Fitting a minibinder to a hemerythrin-like metal-binding protein

How can a small helical protein grip a surface that mixes greasy side chains, charges and exposed backbone? Burying nonpolar surface pays, but any polar group taken out of water needs a new partner. The target here, a hemerythrin-like metal-binding protein, poses that problem across its helices and loops.

Target sequence: MALMVWNDKFSVGVKELDDHHKKLVALVNELHDAMKVGKTKEIMDDIIARLTDYTKFHFLAEEKYMVKYSYPQYTQHKLEHDKFTEKVLQFQKDLKDGKFAISMEIMTFLKDWLINHISGSDKKYGPFFNEHGLK

Starting binder, 84 residues: SEEEKEEREDLAFLAELLGYDYQELKEKAKGKGAKVLARIFERRHKRLERMAKEGAPIEELMKEFRELKRVFERLEREVRRELQ

Folding the sequences together gives this model.
């Protein structure tokens, strides 16, 4: 049973970025599934590293478009990205350092952040990007 | 209500995650105090699951979750003390 199920209401109106969001959802579900079955530290480290890398890739794609089109809320949006990236890098370090019993902290942060960011801040850029021809 | 449905789902998610973290603590629980707290945690976690299946009021589920979390925190302190 997936923790997060993609729903068309999460669409931001840009296919490339919707595809990125679907992949992020899948990675969060993969991490949850690994926790559920008690996968090894090596597997957990691999999943969080892949999530971290994909998140950075996705944020750069969004920010590239925001800079290209002079998105008025770019600075506020990038601040959200930077805060998320800092937190996920800390989780990655914590897991590598052997910190344990942090499943609740990690998963609540990831789930809550992704839902709020995609449905809030990301939804706002959709009409703006569409006006500039990005669909 | 939709708000109450979301609260029930959030609570179930939190209880599930707390259960995963508990299993990690349980593996490290060697002292008598920690083992007593582990048994208390398991009983309360099962009670919460049963209450949710039986449709208990959300406020009662939240009270039981707060007690469960309180026991978890005591267990965590005991286990971390043992590891020093």
């Amino acid at each position: 049973m997936a923790l997060m199920v993609w729903n068309d209401k999460f669409s931001v109106g840009v296919k490339e970025l919707d595809d990125h969001h679907k992949k992020l959802v899948a990675l969060v579900n993969e991490l949850h599934d690994a926790m559920k079955v008690g996968k090894t530290k090596e597997i957990m480290d691999d999943i969080i590293a892949r999530l971290t890398d994909y998140t950075k890739f996705h944020f750069l794609a969004e920010e590239k478009y925001m800079v290209k089109y002079s998105y008025p809320q770019y600075t506020q949006h990038k601040l959200e990205h930077d805060k998320f990236t800092e937190k996920v890098l800390q989780f990655q370090k914590d897991l590598k350092d052997g910190k344990f019993a942090i499943s609740m902290e990690i998963m609540t942060f990831l789930k809550d952040w992704l839902i709020n960011h995609i449905s809030g801040s990301d939804k706002k850029y959709g009409p703006f990007f569409n006006e500039h021809g990005l669909k | 209500s939709e708000e109450e449905k979301e609260e029930r789902e959030d609570l179930a998610f939190l209880a599930e995650l707390l259960g995963y973290d508990y299993q990690e603590l349980k593996e490290k629980a060697k002292g008598k105090g920690a083992k007593v707290l582990a048994r208390i945690f398991e009983r309360r976690h099962k009670r919460l699951e049963r209450m949710a299946k039986e449709g208990a009021p959300i406020e009662e589920l939240m009270k039981e979750f707060r007690e469960l979390k309180r026991v978890f925190e005591r267990l965590e302190r005991e286990v971390r003390r043992e590891l020093q």

All structures are modelled, and each verdict on binding is a prediction drawn from them, with nothing measured.

The binder lays helix 1 across target H32, M35, K36, M104, M107 and K111, while helices 1 and 3 meet at target loop residue F100. Each candidate is made from the best design so far, the incumbent, and compared with it. Edits always refer to the binder.

1. Q: Binder L17, in helix 1, rests on target M104 and M107, while G33, in helix 2, has no steady contact. What does L17W/G33K do? A: It is predicted to destabilize the complex. W17 extends to target H32, M35, K36 and S103, but binder E16 loses its hydrogen bond to target H32, and binder F13 leaves target K111. K33 stays clear. The bulky indole may crowd its neighbours.

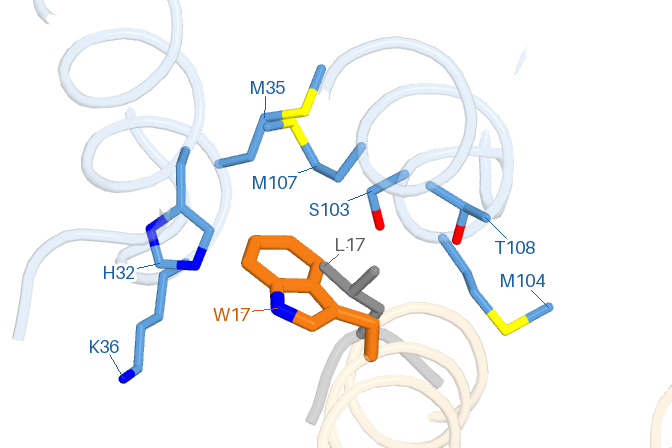
L17W near target H32, M35, M104 and M107, with the old side chain gray, the new one orange and target residues blue. Each close-up shows one of several predicted models, with close polar atoms joined by dashes; the text follows the consensus of the predictions, so the two can differ.

2. Q: Binder D21, in helix 1, hydrogen-bonds to the backbone of target I102, S103 and M104 and to the S103 side chain. Binder L83, in helix 3, lies against target F100. How does D21N/L83S fare? A: Predicted affinity falls sharply, and no reliable binding arrangement emerges. A carboxylate suits the exposed backbone NH groups where a helix begins, so an amide may be a poor substitute. Serine also removes nonpolar surface, and either edit could be responsible.

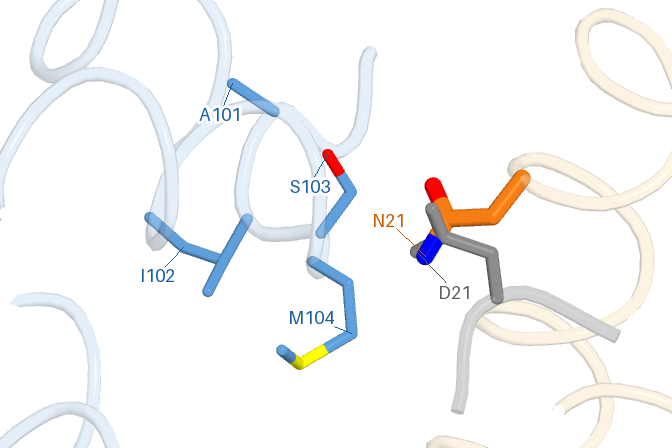
D21N beside target A101, I102, S103 and M104.

3. Q: In helix 1, binder E16 hydrogen-bonds to target H32, next to L17 on the target methionines. What follows from E16Q/L17F? A: The pair is predicted to destabilize the complex severely. F17 adds target H32, M35 and S103 to its contacts, while Q16 only grazes target H32 and K36. The lost hydrogen bond may matter, but the edits cannot be separated here.

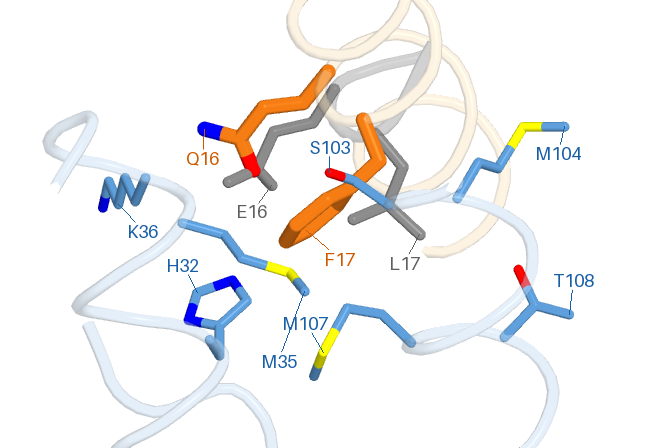
L17F and E16Q near target H32, M35, K36, M104 and M107.

4. Q: Binder L14, in helix 1, touches target M104, and R80, in helix 3, touches target F100. What about L14M/R80K? A: Predicted affinity is essentially unchanged, and the incumbent stays. M14 just brushes target M104 and T108, and K80 still lies on F100. Both swaps preserve the general chemistry, which probably explains the tolerance.

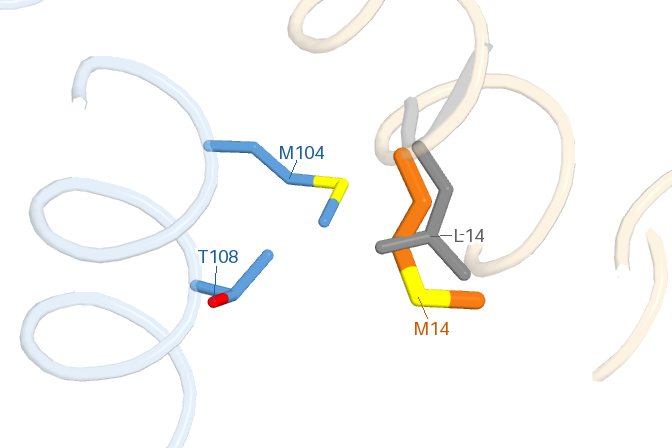
L14M beside target M104 and T108.

5. Q: Binder E7, in helix 1, has no steady partner, and L17 sits on target M104 and M107. What happens with E7A/L17W? A: Predicted affinity falls. A7 touches nothing steadily, and W17 spreads as before. Binder E16 trades target H32 for a salt bridge with target K36, and binder V79 gains target F100, but binder F13 and Y20 lose target K111 and M35, respectively. With two different non-contacting companions giving the same result, tryptophan is the likely cause.

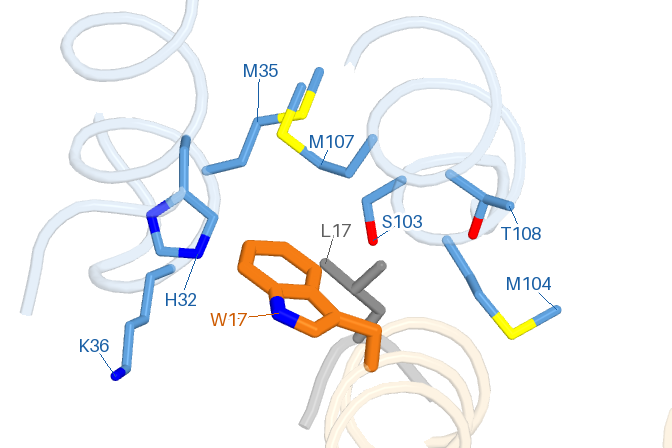
L17W among target H32, M35, K36, M104 and M107.

6. Q: Binder L14 and L17 share target M104, and L17 also covers target M107. Where does L14M/L17E lead? A: To a steep fall in predicted affinity. E17 hydrogen-bonds to target H32, but binder E16 loses that bond and binder Y20 leaves target M35. M14 again makes only glancing contact. Since L14M was tolerated earlier, the likely cost is a carboxylate pressed against the methionines.

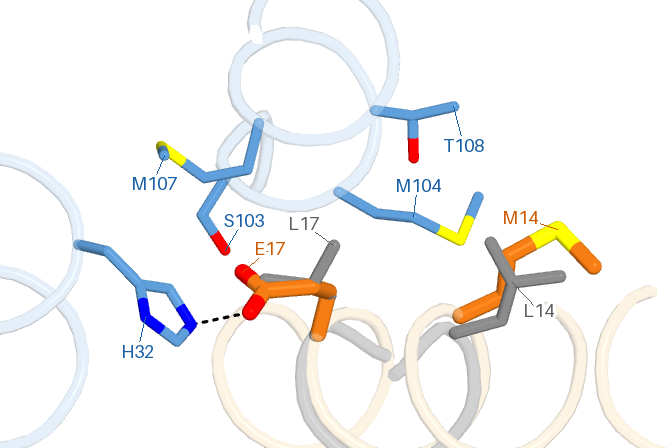
L17E and L14M near target H32, M104, M107 and T108.

7. Q: Binder L14 leans on target M104, which K69, in helix 3, only skims. What does L14K/K69Y bring? A: It is predicted to stabilize the complex and becomes the incumbent. Both K14 and Y69 rest on M104, although binder D10 now lies near the like-charged target D112. Lysine's hydrocarbon stem can stand in for leucine, and the tyrosine ring plausibly covers more of the methionine. Neither edit can claim the gain alone.

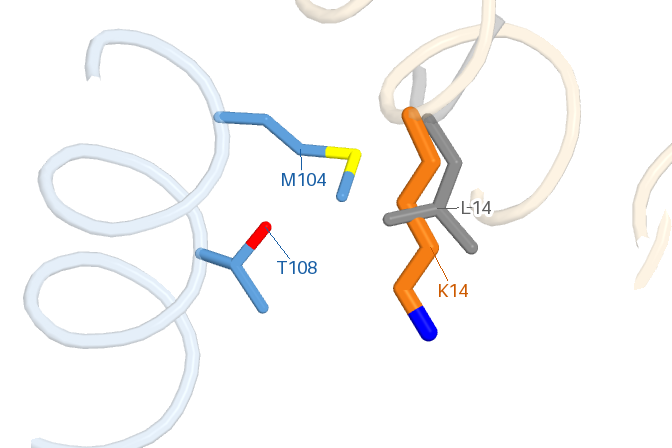
L14K next to target M104 and T108.

8. Q: Neither binder S1, at the chain's start, nor A38, in helix 2, has a steady target contact. What comes of S1D/A38M? A: Predicted affinity holds level, and the edits are not kept. D1 and M38 also stay off the interface, so they presumably have little to influence.

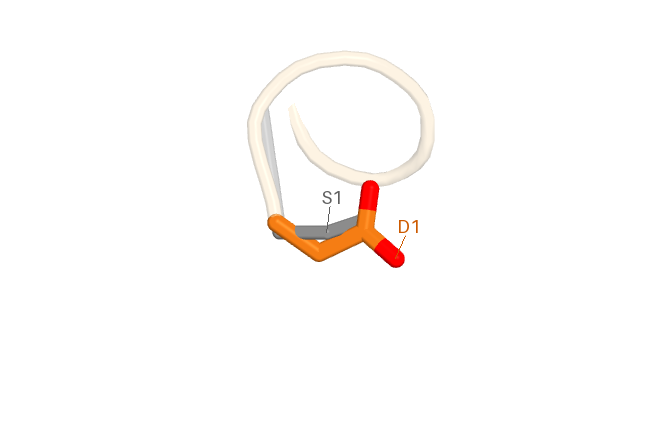
S1D, with no target residue close enough to draw.

9. Q: Binder F13, in helix 1, contacts target L3, M107 and K111, while E76, in helix 3, has no steady partner. How does F13D/E76K compare? A: Predicted affinity rises, and both edits carry forward. D13 keeps target L3 and forms a salt bridge with K111, while K76 brushes target A101. Binder L17 gains target H32, and binder E24 no longer rests against A101. The new charge pair may outweigh the lost aromatic surface, though K76 could contribute.

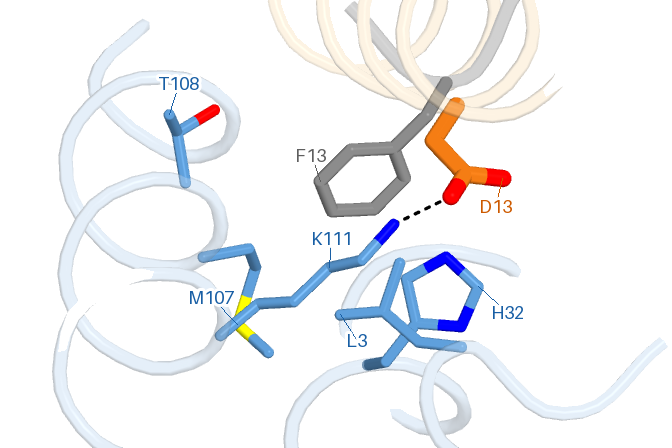
F13D near target L3, M107 and K111.

10. Q: Binder L17 now touches target H32, M104 and M107, and D21 holds the target backbone from I102 to M104. What is the effect of L17E/D21R? A: The candidate is predicted to destabilize the complex greatly, and the model finds no convincing placement. Glutamate again brings charge to a nonpolar patch, while arginine's guanidinium cannot accept hydrogen bonds from backbone NH groups. Both edits probably hurt.

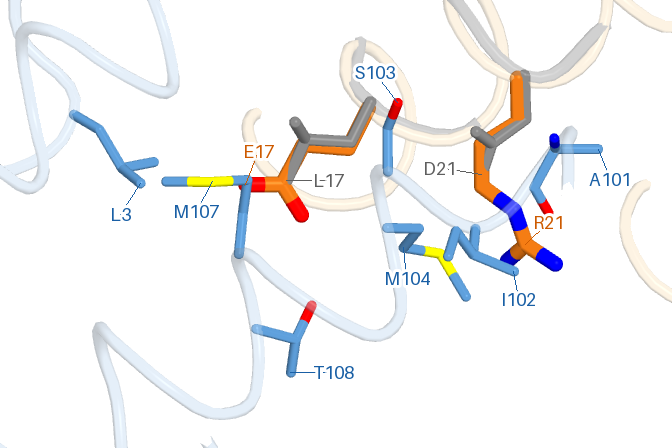
D21R and L17E, overlaid on the incumbent's pose, near target I102, S103, M104 and M107.

11. Q: In helix 1, binder K14 lies on target M104 and K28 on target F100. What does K14T/K28Y do? A: Predicted affinity drops a long way. T14 and Y28 keep those partners, but the binder shifts, and its D13 loses both target L3 and the salt bridge to target K111. Binder D10 moves away from target D112. A branched threonine or a rigid ring may fit less well than flexible lysine, though the contacts do not say which.

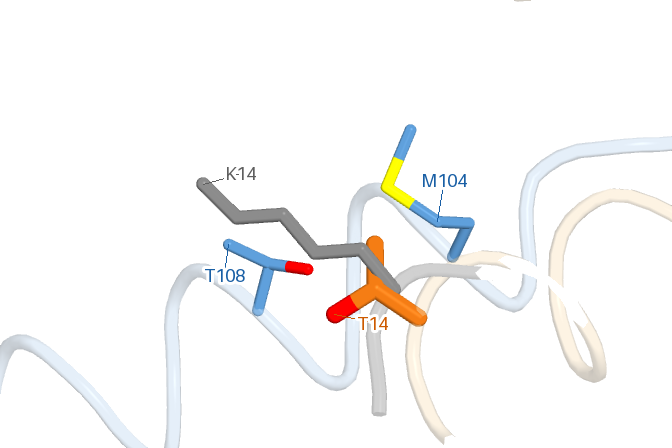
K14T beside target M104 and T108.

12. Q: Binder K28 and V79 meet target F100 from helices 1 and 3. How does K28I/V79E turn out? A: A large fall in predicted affinity follows, with no trustworthy model of the complex. Glutamate is probably a poor neighbour for the phenyl ring, and isoleucine may lack lysine's reach. Their shares remain unresolved.

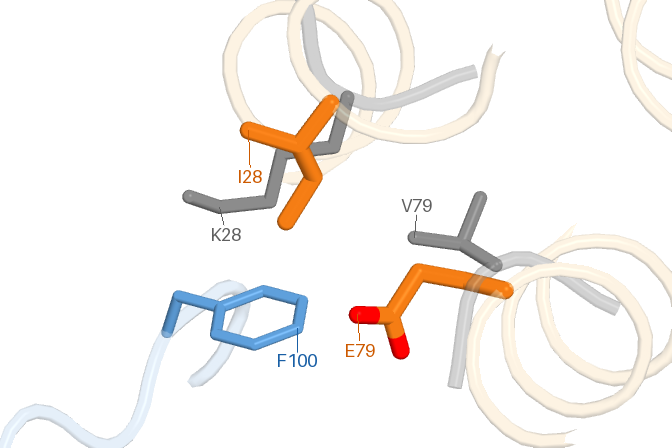
K28I and V79E, overlaid on the incumbent's pose, around target F100.

13. Q: Binder L17 contacts target H32, M104 and M107, and E42, in helix 2, has no steady contact. What about L17F/E42A? A: This pair is predicted to stabilize the complex and takes over as incumbent. F17 keeps those partners and adds target L3, which binder D13 gives up. Binder E16 regains its bond to H32, and binder K76 settles on target A101, hydrogen-bonding to its backbone. A42 stays clear, so the ring is the likelier contributor, perhaps filling space without tryptophan's crowding. Its poor showing in candidate 3 may reflect E16Q or the different background, which still had F13.

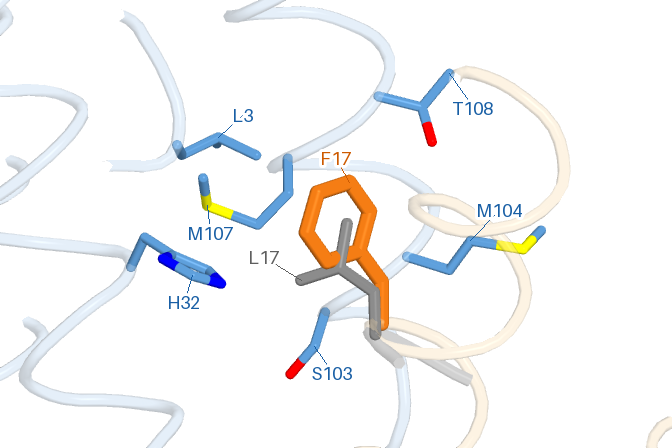
L17F among target L3, H32, M104 and M107.

14. Q: Binder Q23, in helix 1, has no steady partner, and R80 now only grazes target F100. What results from Q23E/R80K? A: Predicted affinity stays about the same, as does the incumbent. E23 remains off the interface, and K80 rests on F100. Position 80 again seems indifferent between arginine and lysine.

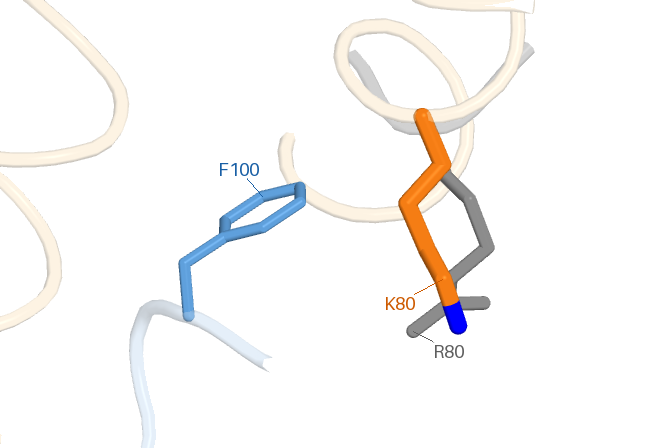
R80K beside target F100.

15. Q: Binder E16 hydrogen-bonds to target H32, and R80 skims target F100. How does E16K/R80Y perform? A: It is predicted to destabilize the complex. Y80 lies on F100 and bonds to its backbone, but K16 loses H32 and approaches the positive target K36. Elsewhere, binder F17 and Y20 make new contacts, while the salt bridge from binder D13 to target K111 disappears. Repulsion at position 16 may outweigh the gains.

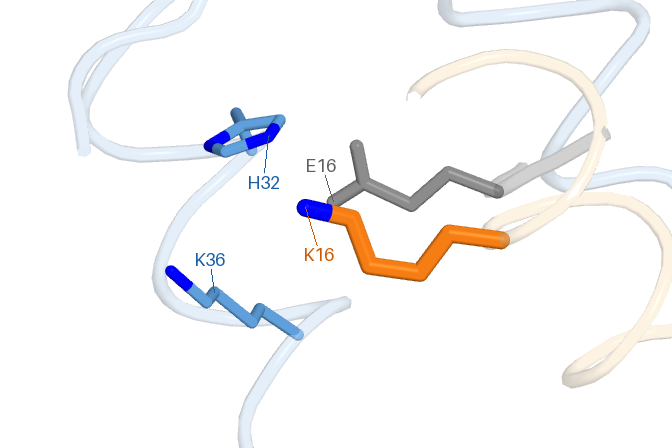
E16K near target H32 and K36.

16. Q: In helix 1, binder D10 forms a salt bridge with target K111 while lying near target D112, and E16 bonds to target H32. What does D10G/E16R give? A: Predicted affinity falls heavily, and no dependable complex is modelled. Glycine removes the charge pair and can loosen a helix, while arginine would bring positive charge toward target K36. Either could explain the result.

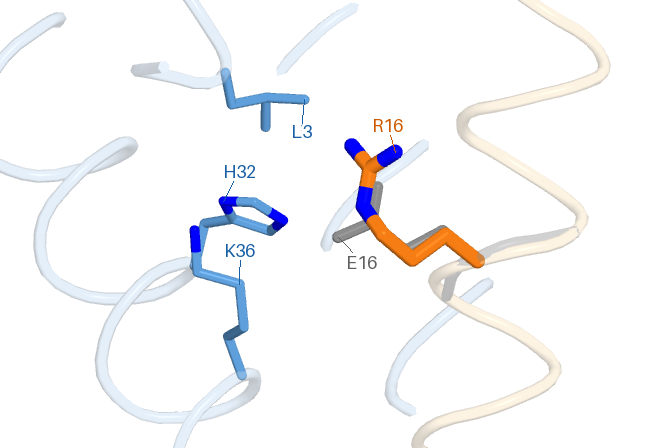
E16R, overlaid on the incumbent's pose, near target L3, H32 and K36.

The best design overall is candidate 13, which carries F13D/K14 chemistry from earlier incumbents and differs from the start by F13D/L14K/L17F/E42A/K69Y/E76K. Its modelled interface is confident, and its predicted affinity is far above the starting binder's.

Final sequence: SEEEKEEREDLADKAEFLGYDYQELKEKAKGKGAKVLARIFARRHKRLERMAKEGAPIEELMKEFRELYRVFERLKREVRRELQ

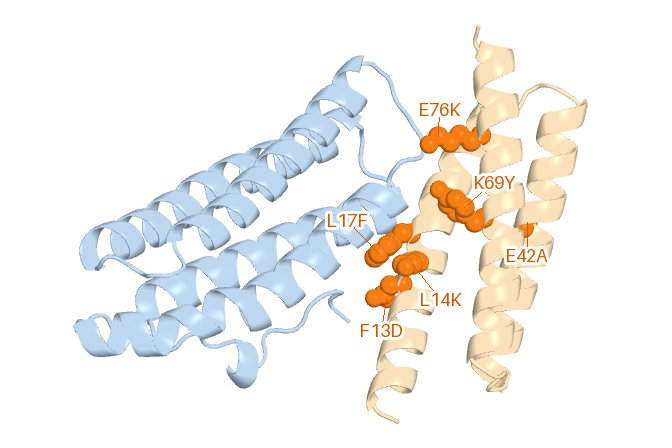
The final complex, with the target pale blue, the binder pale orange and side chains that differ from the start as orange spheres.

What does this target want? Since the edits came in pairs, each preference is an inference. The predictions favor a nonpolar side chain at binder position 17 over target M104 and M107, ideally phenylalanine in the final setting, with binder K14, L18 and Y69 also covering M104 and binder Y20 on target M35 and K36. They favor acids around that core: binder D21 at the target backbone from I102 to M104, E16 at target H32, and D10 and D13 at target K111. The target loop at F100 and A101 suits the nonpolar surfaces of binder L25, F72, V79 and L83, along with the flexible K28 and K76.

The predictions argue against tryptophan or glutamate at binder position 17, a positive charge at 16, and replacing D21. More tentatively, they disfavor removing D10, changing K28, or making positions 79 and 83 polar. A larger contact area helps the modelled complex most when the surrounding polar pairings survive.